# Fitting an antibody Fv to a Pseudomonas DUF6957 protein

A surface that mixes charged and nonpolar side chains poses a double problem: a binder must cover the hydrocarbon without stranding a charge away from water. This site on a DUF6957 domain-containing protein from Pseudomonas is such a surface, with glutamates and arginines set among leucines and isoleucines across helix, strands and loops.

Target sequence: MHLLHIAEAIALDGQPLPGASEAEGELIKTRVAETGKAYCAAVAWVIVDVLDVDAEPLAALGSLPIVLFSHSVLLHSTGDYENNERIKTGYATSYEGRGIFETSDTIFVLVGQGFRKSVSIKLLNQVPSRSWAP

Starting Fv: VH: QVQLVQSGAEVKKPGSSVKVSCKASGGNVLRLIISWVRQAPGQGLEYLGEVKFVDDRTNYNKKFKGRVTITADKSTSTAYMELSSLRSEDTAVYYCARSDLPLTSSDKNYLYWGQGTMVTVSS VL: DVVMTQSPLSLPVTLGQPASISCRSSQSLLFNYRINYLNWFQQRPGQSPRRLIYKASNRDSGVPDRFSGSGSGTDFTLKISRVEAEDVGVYYCMQDLDETLTFGQGTKLEIK

Numbering is sequential along each chain, and binder residues are marked VH or VL. At the start, CDR-H1 and CDR-H2 face the target helix around E24 and L27, CDR-H3 reaches target R31, R98 and E102, and CDR-L1 meets the loops carrying target P65 and E96.

Each candidate is made from, and compared with, the best design so far, called the template. Structures and outcomes alike are computed, so they are plausible estimates rather than measurements.

## CDR-H1, CDR-H2 and CDR-L1

VH L32->M leaves predicted binding about the same. Neither leucine nor methionine keeps a contact with the target from this CDR-H1 position, and the template is unchanged.

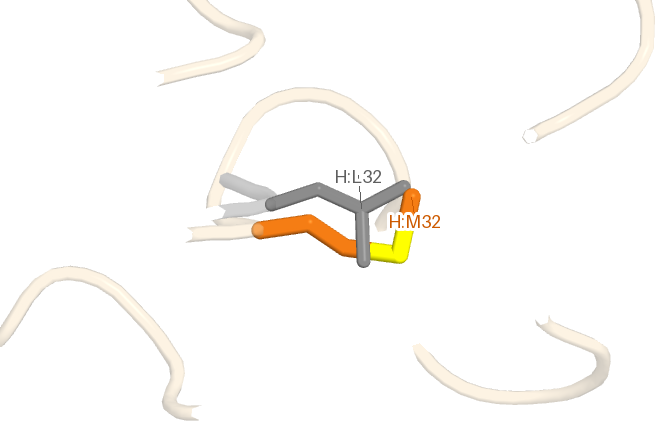
VH L32->M is shown with the old side chain gray and the new one orange; target residues, blue in these close-ups, are too distant to appear here. In every panel, a dashed line is a polar contact in that particular model; the discussion ignores those that don't recur across predictions.

With VH V54->I, the modelled interaction holds level. Both side chains rest against target A23, E24 and L27, so CDR-H2 appears to accept an extra carbon without profiting from it. Neighbouring VH D55 loses its hydrogen bond to target S21. Valine stays.

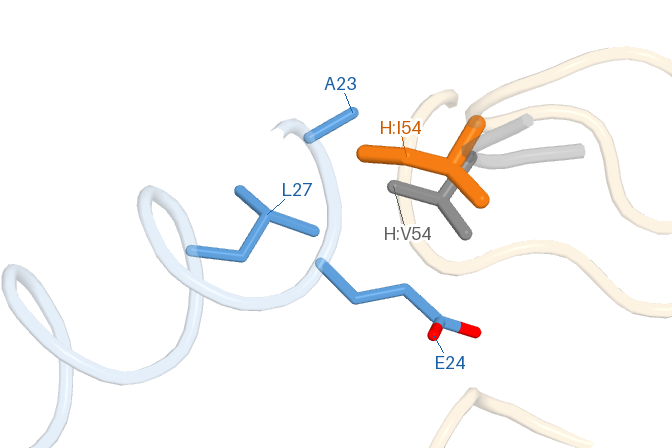
VH V54->I is shown beside target A23, E24 and L27.

VL Y33->R is predicted to diminish binding. In CDR-L1, the tyrosine hydrogen-bonds to target D49 and lies against target P65 and I66. Arginine only grazes target V50 and P65, and VL R34 loses a hydrogen bond to the backbone of target S63. The new positive charge forms no salt bridge with target D49 to offset these losses.

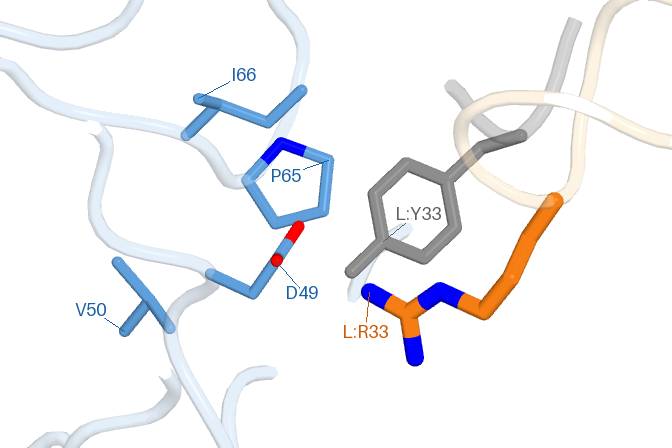
VL Y33->R is shown with target D49, V50, P65 and I66.

VH V54->K is predicted to impair binding severely. The candidate cannot be placed reliably on the target, so its contacts are unknown. Since valine and isoleucine both serve here, a plausible inference is that the patch at target A23 and L27 suits a compact nonpolar group better than a long charged one, despite the nearby target E24.

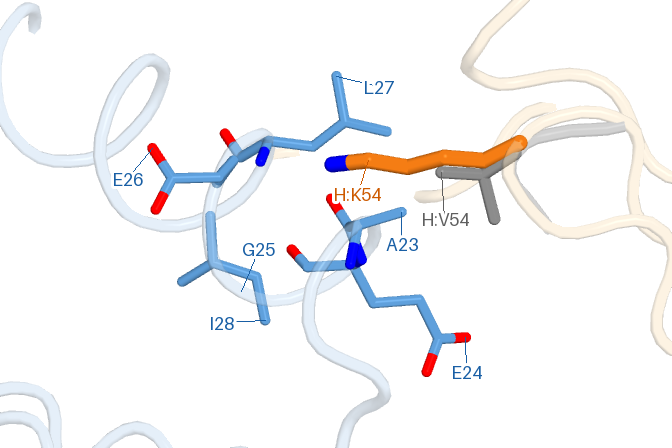
VH V54->K is laid onto the template's pose, beside target A23 through I28.

After VL Y33->T, the modelled interaction gets much weaker. Again the binding geometry is uncertain. Threonine may be too short to replace the tyrosine's contacts, but no dependable structure confirms this.

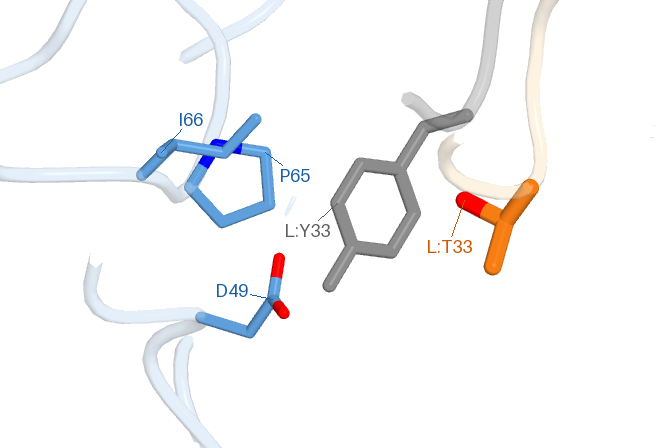
VL Y33->T is shown with target D49, P65 and I66.

## CDR-H3 and CDR-L3

VH S99->T makes no appreciable difference to predicted binding. Neither residue engages the target steadily from this position at the start of CDR-H3, and the starting design remains the template.

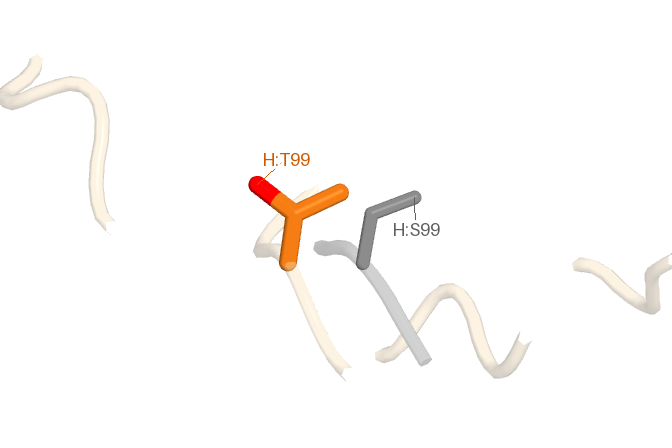
VH S99->T is shown with no target residue near enough to draw.

VH T104->I is predicted to boost binding. Threonine, in the middle of CDR-H3, merely brushes target R31, V32, I100 and I107. Isoleucine settles against target R31 on the helix and I107 on a strand. Trading a hydroxyl for more hydrocarbon probably suits these largely nonpolar surroundings, where even arginine offers an aliphatic stem. This candidate becomes the template.

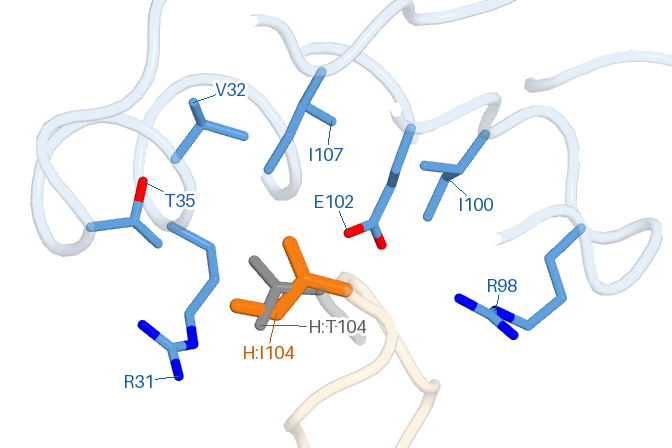
VH T104->I is shown among target R31, V32, I100 and I107.

Predicted binding is essentially unmoved by VL D98->Q. This CDR-L3 position has no lasting contact with the target, whether charged or neutral, and the edit is not kept.

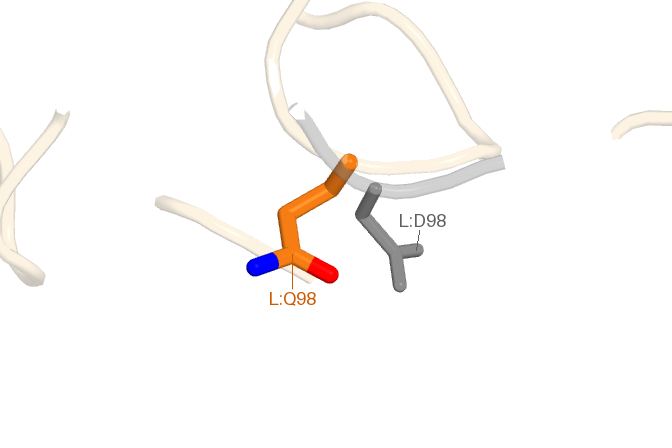
VL D98->Q is shown with no target residue in range.

VH I104->N makes the modelled interaction far weaker. Isoleucine's close fit gives way to glancing contacts with target R31, T35, I100 and I107, and a new contact between VH L101 and target E24 does not compensate. Asparagine is not much smaller than isoleucine, but it is polar. Together with threonine, it suggests that nonpolar character matters here.

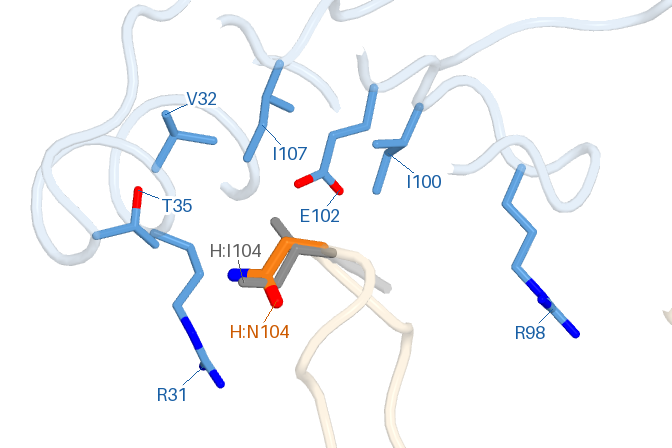
VH I104->N is shown among target R31, T35, I100 and I107.

## CDR-L1 near target D49 and R116

VL Y33->S is predicted to diminish binding sharply. Serine holds none of the tyrosine's contacts, and adjacent VL N32 comes away from target I66. A hydroxyl on so short a side chain seems unable to stand in for one carried at the end of a ring.

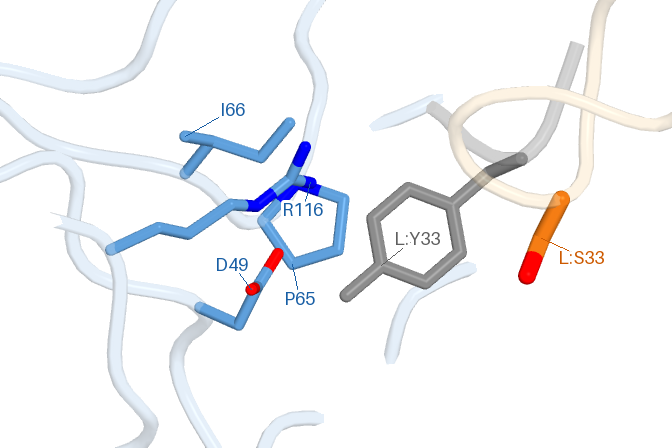
VL Y33->S is shown with target D49, P65, I66 and R116.

For VL Y33->F, the prediction is greatly impaired binding. Phenylalanine lacks only the hydroxyl, yet it loses both the hydrogen bond to target D49, which it now just skims, and the packing against target P65 and I66. The hydrogen bond may be what holds the tyrosine ring in position.

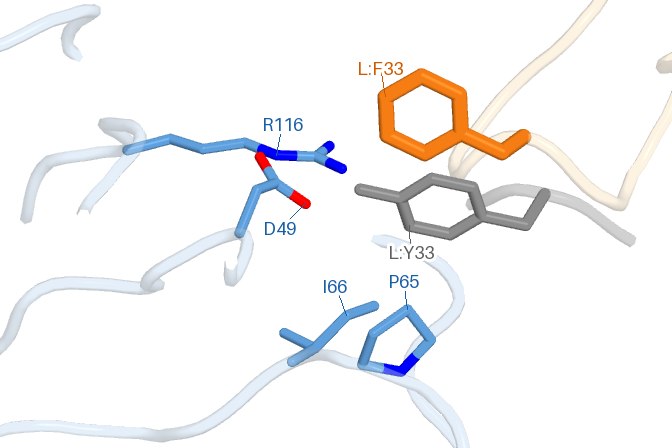
VL Y33->F is shown with target D49, P65, I66 and R116.

With VL N32->D, the modelled interaction weakens markedly. Asparagine lies against target I66 and hydrogen-bonds to target R116 and the backbone of target Y95. Aspartate forms a salt bridge with target R116, but gives up the other two contacts and brings its negative charge near target D49. VL Y33 also leaves target P65, and VH R57 loses its salt bridge to target E24. Repulsion and lost contacts presumably outweigh the new ion pair.

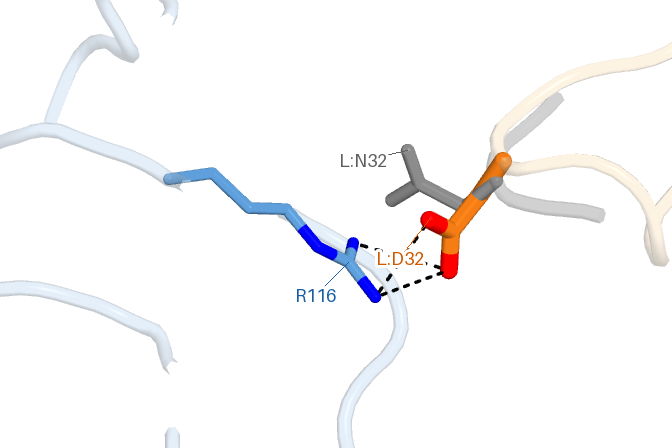
VL N32->D is shown beside target R116, with the template laid onto the candidate's pose.

## CDR-H3 and CDR-L1 against the target's loops

VH P102->Q is predicted to impair binding. Proline sits against target R98 and makes a backbone hydrogen bond to it, whereas glutamine finds no steady partner. Further along CDR-H3, VH S105 loses its hydrogen bonds to target E102 and VH D107 its salt bridge to target R31, although VH S106 gains a hydrogen bond to target E96. Such widespread changes suggest that proline's restricted backbone helps shape the loop.

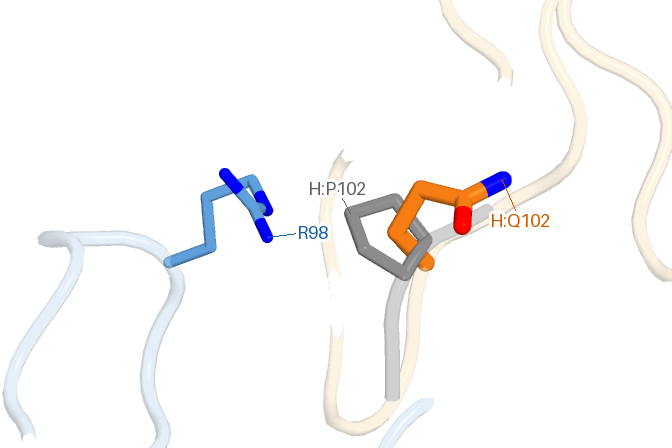
VH P102->Q is shown beside target R98.

VL Y33->P is predicted to improve binding. Proline gives up target D49 and I66 and nestles against target L64 and P65. Its neighbours change partners too: VL N32 leaves target I66 and R116 for target L64, while VL F31 gains a backbone hydrogen bond to target R116. Farther off, VH R31 no longer sits close to the like charge of target R31.

Proline may favor a different fit of CDR-L1 that replaces the tyrosine's contacts, something arginine, threonine, serine and phenylalanine do not appear to achieve. This candidate becomes the template.

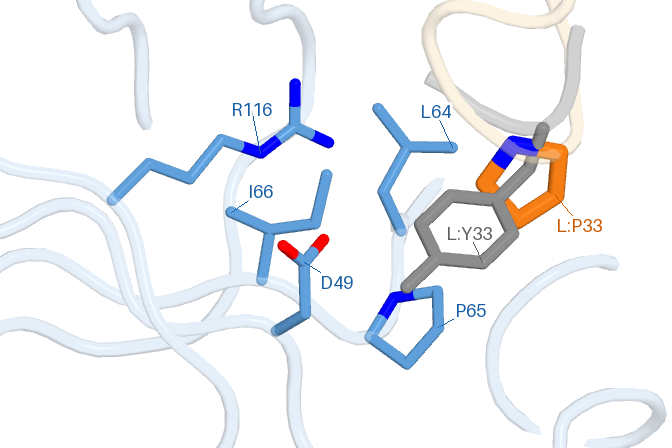
VL Y33->P is shown with target D49, L64, P65, I66 and R116.

VL R34->G leaves the modelled interaction much weaker. In the template, arginine lies along target L64 and hydrogen-bonds to the backbone of target T93. Glycine does neither, while VL N32 slips off target L64 and VL P33 off target P65. Removing the side chain and freeing the backbone probably loosens this stretch of the loop.

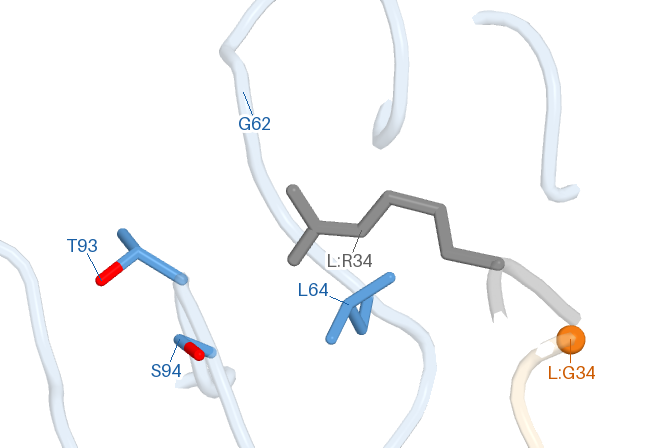
VL R34->G is shown with target G62, L64, T93 and S94.

VL R34->Y is predicted to diminish binding, though less than glycine does. Tyrosine keeps the contact with target L64 but lacks the hydrogen bond to target T93, and VL N32 again loses target L64. The comparison suggests that both arginine's packing and its hydrogen bond contribute. Arginine stays.

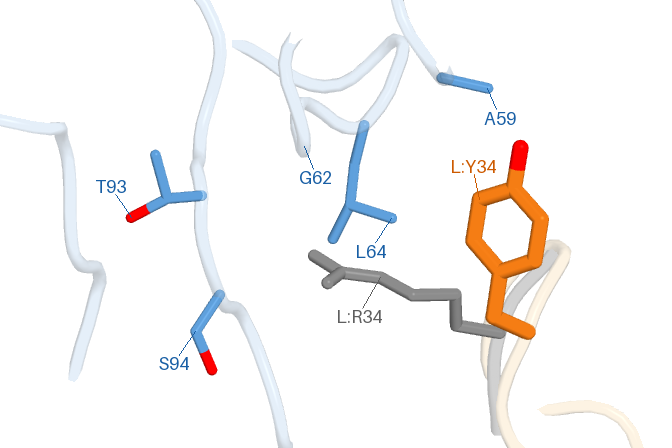
VL R34->Y is shown with target A59, G62, L64, T93 and S94.

## The whole interface

The best design is the starting Fv with VH T104->I + VL Y33->P. Its predicted binding is far better than that of the start, and its interface is modelled with confidence.

Final Fv: VH: QVQLVQSGAEVKKPGSSVKVSCKASGGNVLRLIISWVRQAPGQGLEYLGEVKFVDDRTNYNKKFKGRVTITADKSTSTAYMELSSLRSEDTAVYYCARSDLPLISSDKNYLYWGQGTMVTVSS VL: DVVMTQSPLSLPVTLGQPASISCRSSQSLLFNPRINYLNWFQQRPGQSPRRLIYKASNRDSGVPDRFSGSGSGTDFTLKISRVEAEDVGVYYCMQDLDETLTFGQGTKLEIK

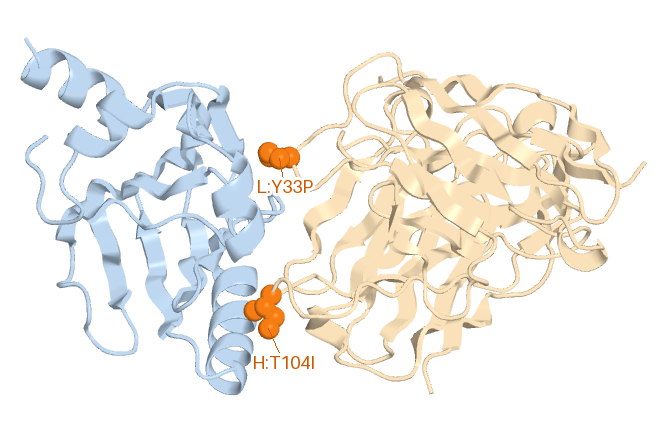
The final complex is shown with the target pale blue, the binder pale orange, and the side chains from VH T104->I + VL Y33->P as orange spheres.

Along the target helix and nearby strand, the predictions favor branched nonpolar side chains: valine or isoleucine at VH 54 against target A23 and L27, and isoleucine at VH 104 against target R31 and I107. VH L30 and VH L103 extend this packing. Salt bridges join VH K52 and VH R57 to target E24, VH D107 to target R31, and VL K55 to target E96, although no edit tests these residues or the two leucines.

Against the target's loops, the predictions favor proline at VH 102 beside target R98 and at VL 33 beside target L64 and P65. They also favor side chains that both pack and hydrogen-bond to the target backbone, namely asparagine at VL 32 and arginine at VL 34.

They disfavor lysine at VH 54, polar groups at VH 104, glutamine at VH 102, negative charge at VL 32, and replacements at VL 33 or VL 34 that shed contacts without making new ones. The edits at VH 32, VH 99 and VL 98, which lie off the contact surface, offer no predicted gain.